The target, a bacterial type II antitoxin of the MqsA family: MGADARHERSNIESDHRLYPPSAEMERSVDQRKEAMTPFADCTFCGGAVEERRIDYDYRRQGQLLIMKNVPAGVCRQCGEKYFKPDVLKQMDQRYHDIVDRHQKPEEVVEIPAVSF

The starting minibinder, 86 residues long: GPSKLTMYAIVEVNENDGIPQVDVELAAEDANGKTVGAIGPTNDIEKNRILVKHVRRIVEAADLSDEDYDEYMAMLDEIQAALDAQ

The predicted pose of the binder on its target:
């Protein structure tokens, strides 16, 4: 109940959305969209990270949103997923649009839940 | 001149079965446009520690302005503090 108050006051999401708000944002917005290998090797296993479009189960604060057709990197060896900063920012924004601003999602799915 | 380094991060504490866990989303892009140290949301504390350490080394090695360096380090320090509270 009060466990999340510290994180909301940190405003890491908000501060980091503004970060870098000035020259850093302008310098990161560039023409790298055509790079052949936009992902470094996997941080955890060193495997090659392959660019893919994936459906991603975005889990946050007890909510689950299925983000469809997300551009991502997927390690061919261990399966870890990587997102560019602008993609992560867009997922964060979509989460807030739906969860905090009550915008209607494009679709709703029913997922069975059972006790073990 | 200063290198380009773009970073976006979210850190939150969530309760999972009544146990507080730190969820981290951290993505960085180096001067060549390669995503480095990026990972989707996860509460795996050991992976998050490895990721923070990796990105910190990249920030330390980058030729950033003092202002950008301080901003990125402050963000990484906040994530590290949240992980250390686990």

The site combines the target's nonpolar Phe44, Pro85 and Leu88 with its charged Arg60, Glu80 and Asp92. The binder meets it mainly through three strands, a loop and its first helix. All structures and binding effects here are computed rather than measured, and may be mistaken. Each step makes substitutions in the baseline, the best binder so far.

With Ile10 to Lys, Glu25 to Gln and Asp68 to Glu, is the binder tighter or looser than at the start?

Result: Predicted tighter, and this becomes the baseline. On the first strand, Ile10 lies against target Arg60 and Asp92; lysine forms a salt bridge with the aspartate, plausibly outweighing its nearness to the arginine. Second-strand Gln25 gives up a hydrogen bond to target Tyr58, and Glu68 makes no lasting contact. The pose shifts, and no substitution can take sole credit.

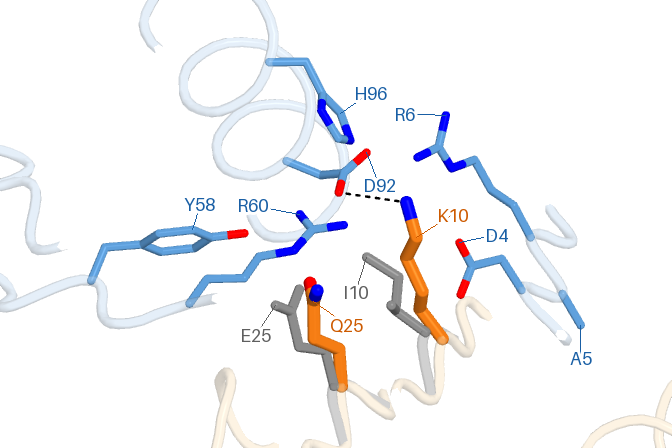
Ile10 to Lys and Glu25 to Gln, with old side chains gray, new ones orange, and target residues including Tyr58, Arg60 and Asp92 blue. Only one of the repeated predictions is pictured each time, with dashes for its possible hydrogen bonds; some don't hold up in repeat predictions, and the text doesn't count them.

Does a variant with Lys4 to Arg, Glu12 to Arg and Lys34 to Arg bind better or worse than the baseline?

Result: Worse; predicted binding drops. First-strand Glu12 pairs with target Arg60, whereas Arg12 puts a like charge beside it and bridges to target Asp92, probably a poor exchange. Arg34 extends its contact from target Pro38 to Phe39 and Ala40, while Arg4 stays free.

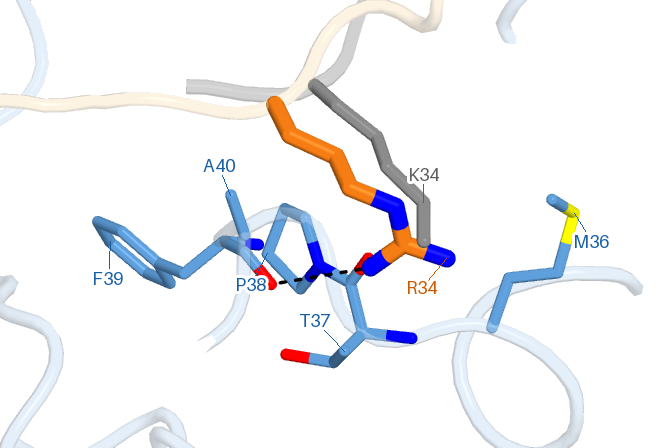
Lys34 to Arg beside target Pro38, Phe39 and Ala40.

Is the combination of Met7 to Lys, Glu71 to Ile and Tyr72 to Ala worth pursuing?

Result: No, it is predicted to bind far worse. None of the original residues holds the target steadily, and Lys7 and Ala72 only graze it. Binder Glu29 leaves target Pro85, but the contacts hardly explain so large a loss.

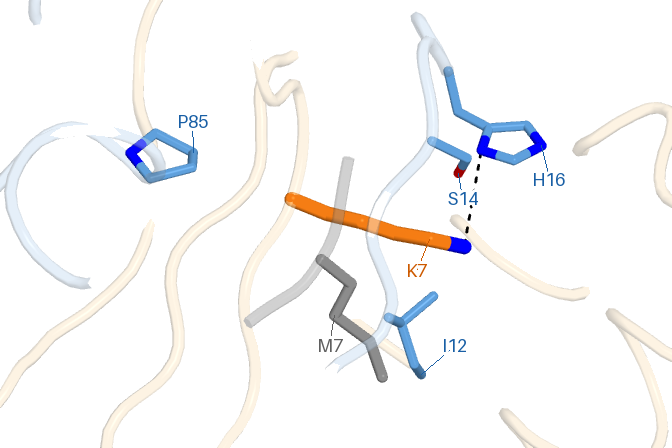
Met7 to Lys near target Ile12, Ser14 and Pro85.

Will the target be bound less tightly after Ala31 to Ser, Thr35 to Ile and Leu64 to Tyr?

Result: Yes, far less tightly in the prediction. Third-strand Thr35 makes backbone hydrogen bonds with target Pro38 and Ala40 and rests on target Phe39 and Lys84. Isoleucine keeps all of these, and the two loop substitutions make no stable contact, so the cause is unclear.

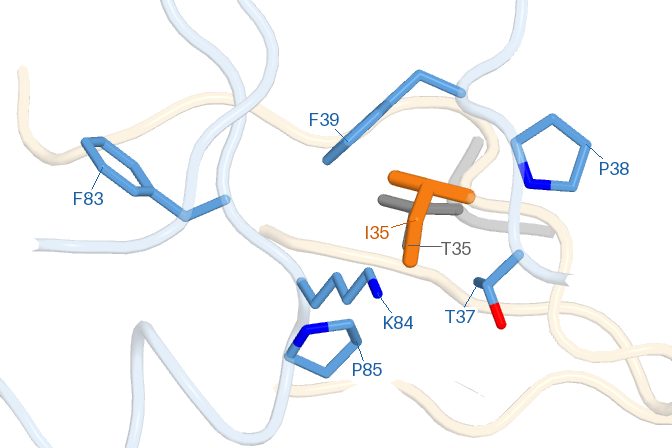
Thr35 to Ile among target Thr37, Pro38, Phe39 and Lys84.

After Ala9 to Val and Lys10 to Glu, how well does the binder bind?

Result: Much less well than before, by computation. Glu10 bridges to target Arg60, but faces target Asp92 with a like charge where lysine offers an opposite one. This suggests that the aspartate is the more useful partner here, although Val9, which gains a backbone hydrogen bond to target Ser10, may also matter.

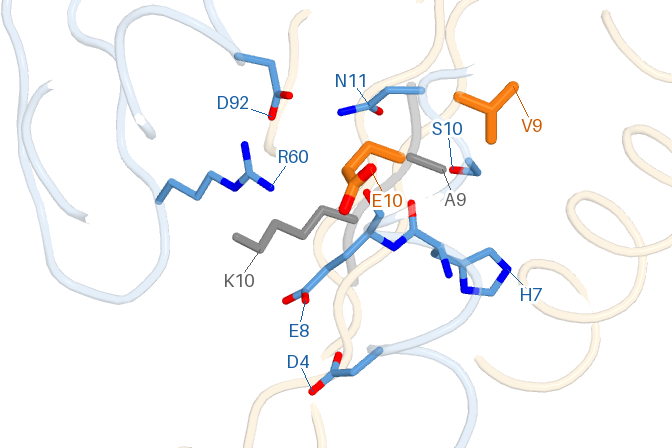
Lys10 to Glu and Ala9 to Val with target Glu8, Ser10, Arg60 and Asp92.

Would ordering Thr6 to Val with Met7 to Leu give a better binder?

Result: No, a worse one is expected. On the first strand, Val6 sits more closely on target Pro85, and Leu7 has no steady partner. The shifted pose takes binder Lys34 off target Pro38 and binder Ala38 off target Tyr82, perhaps outweighing that gain.

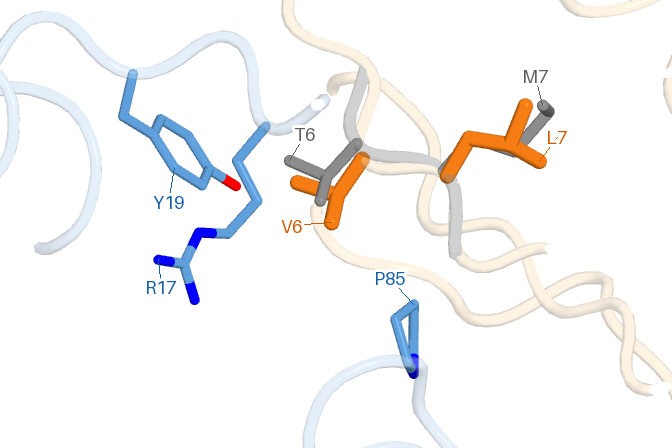
Thr6 to Val and Met7 to Leu with target Arg17, Tyr19 and Pro85.

Do Gly1 to Ala, Lys10 to Arg and Asp63 to Asn make the binder tighter or looser?

Result: Looser, as modelled. Arg10 keeps the salt bridge to target Asp92 but also presses against target Arg60, so its larger charged group may bring more repulsion. Neither loop substitution engages the target.

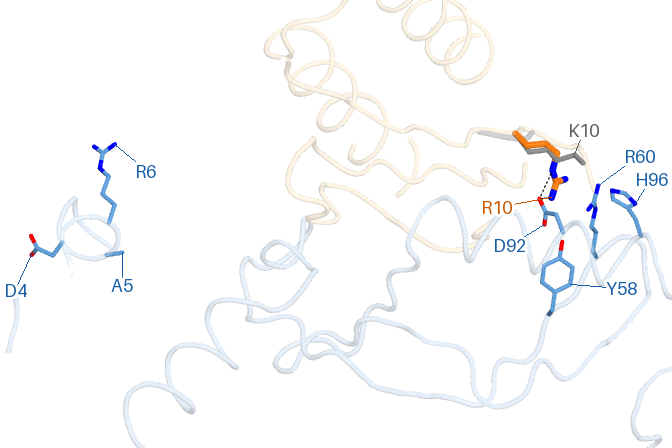
Lys10 to Arg with target Tyr58, Arg60 and Asp92.

Is binding better or worse with Pro2 to Gln and Lys10 to Pro?

Result: Worse; predicted binding drops sharply. Pro10 only brushes target Asp92, and the salt bridge is gone. Proline also lacks the backbone NH used in strand pairing, so it may distort the sheet. Position 2 has no steady contact either way.

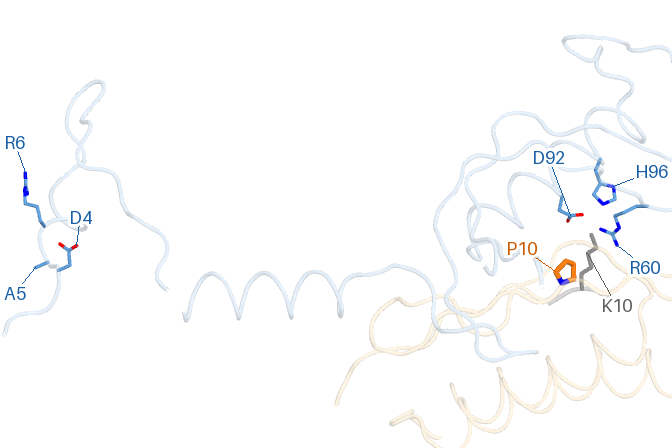
Lys10 to Pro near target Arg60 and Asp92.

Is Asp23 to Gln with Ile39 to Gly worth pursuing for binding?

Result: Yes, it is predicted to bind better and becomes the baseline. Loop residue Ile39 lies on target Phe44 and Glu80; glycine instead forms a backbone-to-backbone hydrogen bond with target Lys81, probably because losing the side chain lets the loop approach. On the second strand, Asp23 only skims target Gln61, whereas Gln23 hydrogen-bonds to the backbone of target Arg59. Binder Asn14 also gains a bond to target Gln61. Either substitution, or both, could be responsible.

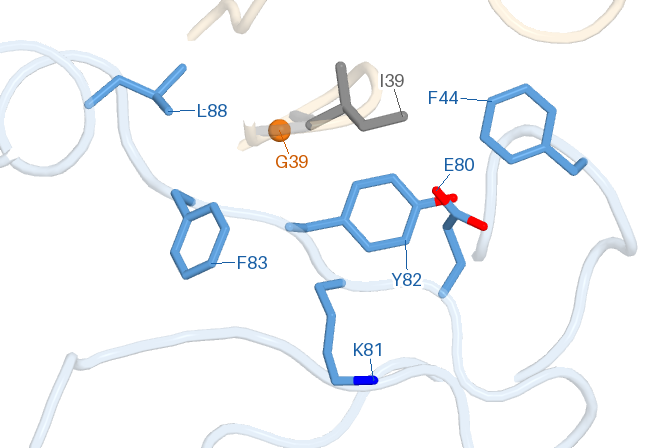
Ile39 to Gly beside target Phe44, Glu80 and Lys81.

Will the target be held less tightly after Val13 to Ile, Gln21 to Ala and Glu71 to Lys?

Result: No, about equally tightly in the model, and the baseline stays. Ile13 makes a hydrogen bond to target Gln61 through its backbone, with no evident net benefit. Positions 21 and 71 remain outside the interface.

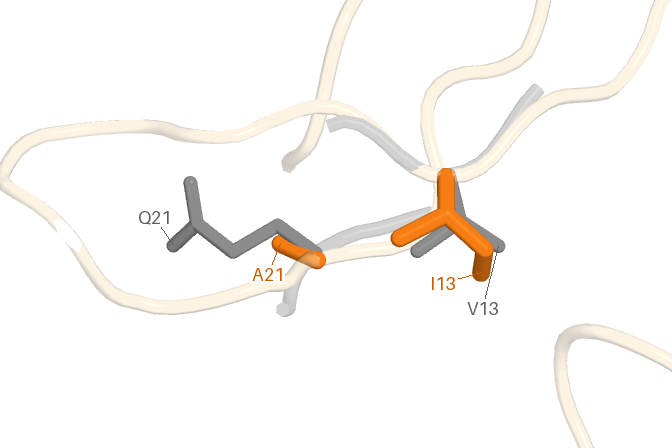
Val13 to Ile and Gln21 to Ala, with no target residue close enough to draw.

How well does the binder bind after Gly39 to Trp and Ile50 to Tyr?

Result: Far less well, according to the prediction. Trp39 loses the backbone bond to target Lys81 and rests on target Phe44 and Glu80, as isoleucine does, supporting the idea that bulk holds this loop away. First-helix Tyr50 keeps target Phe44, adds target Thr43, and may share the blame.

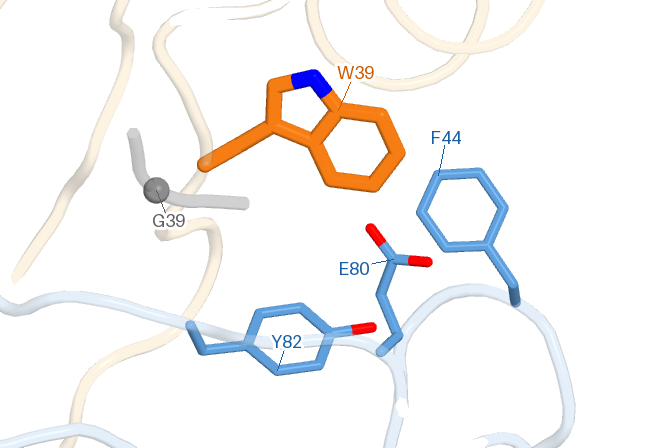
Gly39 to Trp with target Phe44, Glu80 and Tyr82.

Would Tyr8 to His, Lys10 to Arg and Glu68 to Tyr give a better binder than the baseline?

Result: No, a far worse one is predicted. First-strand Tyr8 covers target Pro85, Leu88 and Lys89; the smaller histidine loses the last of these, though it hydrogen-bonds to target Asp92. Arg10 again crowds target Arg60, and Tyr68 finds no partner. Both strand changes could contribute.

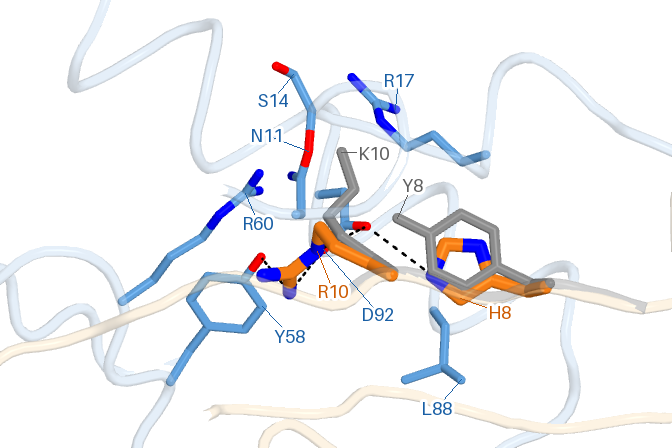
Tyr8 to His and Lys10 to Arg with target Tyr58, Arg60, Leu88 and Asp92.

Is a variant with Lys4 to Asn, Tyr8 to Trp and Val11 to Tyr tighter or looser?

Result: Neither; predicted affinity roughly matches the baseline, which is kept. Trp8 preserves the tyrosine's contacts and adds target Glu13 and Asp92, suggesting that another large aromatic ring fits. Tyr11 bonds to the backbone of target Ala5 and Asn4 grazes target Leu18, yet the added contacts bring no overall gain.

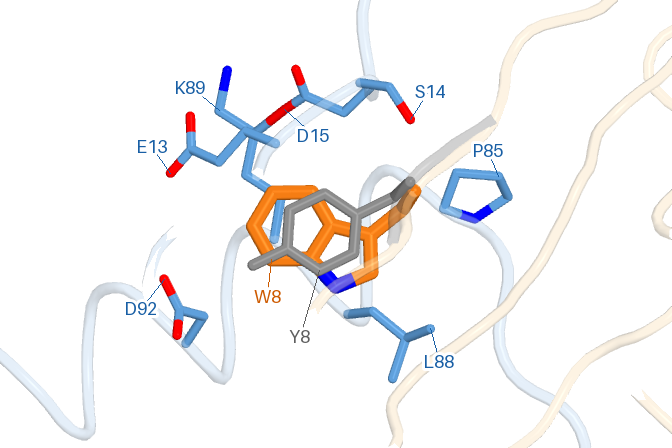
Tyr8 to Trp with target Glu13, Pro85, Leu88, Lys89 and Asp92.

Does binding get better or worse with Leu26 to Tyr, Glu71 to Asp and Tyr72 to Phe?

Result: Much worse, as computed. On the second helix, Asp71 forms a salt bridge with target Arg27 and Phe72 leans on the same residue, while position 26 still only brushes target Leu88. The binder adopts a different pose, so these new contacts may come at the expense of the original fit.

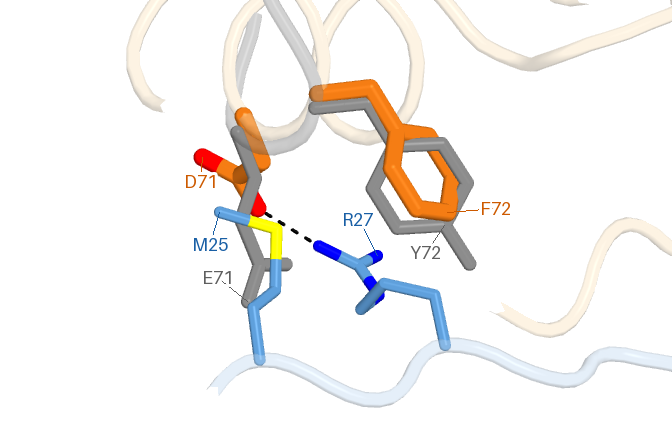
Tyr72 to Phe and Glu71 to Asp with target Met25 and Arg27.

Is Lys10 to Arg together with Glu29 to Lys worth taking further?

Result: No, it is expected to bind worse. Arg10 bridges to target Glu8 and Asp92 but once more lies against target Arg60. On the second strand, Lys29 largely gives up the glutamate's contact with target Pro85. Either effect might offset the extra salt bridge.

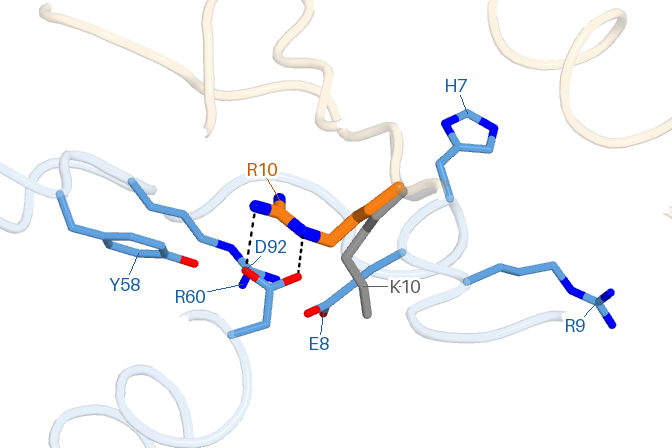
Lys10 to Arg with target Glu8, Arg60 and Asp92.

Will the target be bound less tightly after His54 to Gly and Glu71 to Arg?

Result: Yes, less tightly by prediction. His54 rests on target Thr43; glycine removes that contact and may also loosen the first helix. Arg71, like the glutamate it replaces, has no consistent contact.

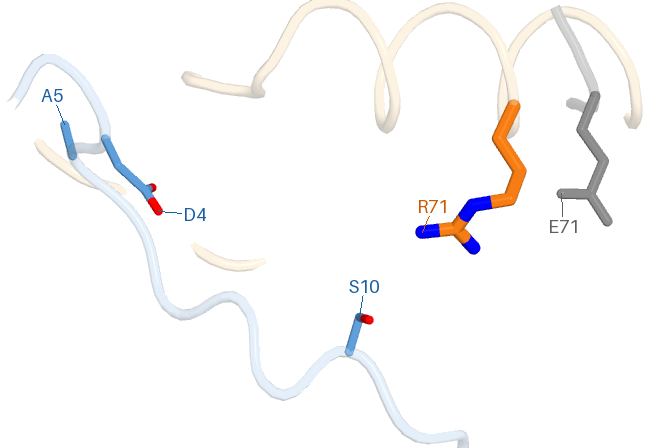
Glu71 to Arg with target Asp4, Ala5 and Ser10.

After Gly37 to Tyr, Lys47 to Ile and Glu71 to Val, how well does the binder bind?

Result: It is predicted to bind far less well. No reliable pose emerges, so the new contacts are unknown. In the baseline, first-helix Lys47 lies on target Phe44 and makes a salt bridge with target Glu80, which isoleucine cannot do. Loop residue Gly37 skims target Thr43 and Tyr82, where a ring may not fit.

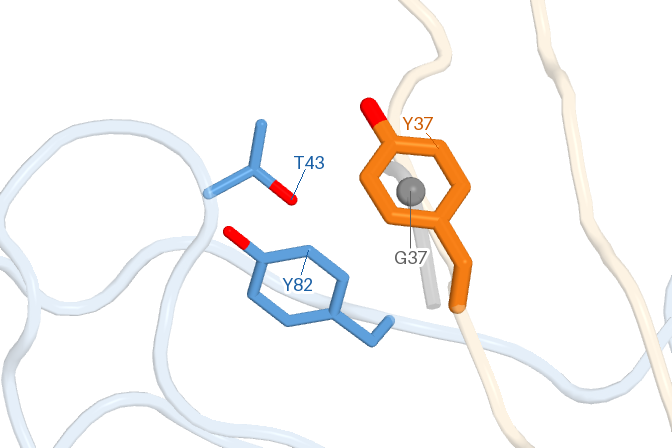
Gly37 to Tyr, laid onto the baseline pose, with target Thr43 and Tyr82.

Would ordering Glu29 to Ser with Tyr72 to Ala give a better binder?

Result: No, the prediction is a worse one. Ser29 still contacts target Pro85, and Ala72 only grazes target Ile12. As the pose shifts, binder Asn14 loses its hydrogen bonds to target Gln61, which new bonds elsewhere may not make up for.

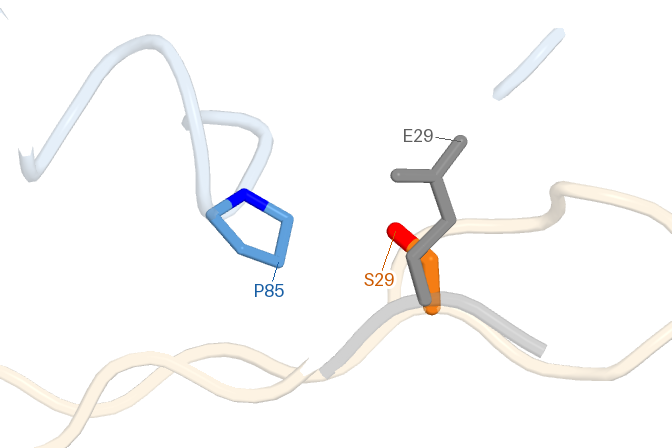
Glu29 to Ser beside target Pro85.

The best design carries Ile10 to Lys, Asp23 to Gln, Glu25 to Gln, Ile39 to Gly and Asp68 to Glu. It is predicted to bind far better than the start, with a confidently modelled interface.

Its sequence: GPSKLTMYAKVEVNENDGIPQVQVQLAAEDANGKTVGAGGPTNDIEKNRILVKHVRRIVEAADLSDEEYDEYMAMLDEIQAALDAQ

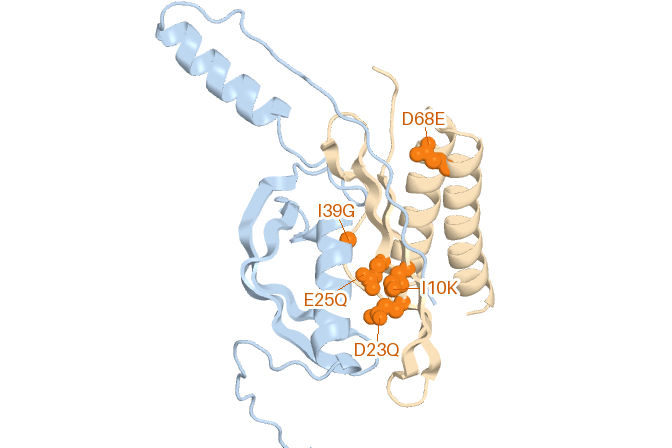
The final complex, with the target pale blue, the binder pale orange and side chains that differ from the start as orange spheres.

For this target, the predictions favor a first strand with matched charges: binder Lys10 for target Asp92, and binder Glu12 for target Arg60. They favor a large aromatic residue at binder position 8, over target Pro85, Leu88 and Lys89, and amide side chains at binder Asn14 and Gln23 to bond with target Gln61 and the backbone of target Arg59. Binder Thr35 and Gly39 pair backbone to backbone with the target. On the first helix, Lys47, Ile50 and His54 supply a positive charge for target Glu80 and packing for target Phe44 and Thr43.

The predictions disfavor variants with Glu, Pro or even Arg at binder position 10, Arg at 12, His at 8, Ile at 35, bulk at 37 or 39, or the loss of Glu29, Lys47 or His54. Because every step combines substitutions, these preferences are inferences, best supported at positions 10 and 39, where several variants agree.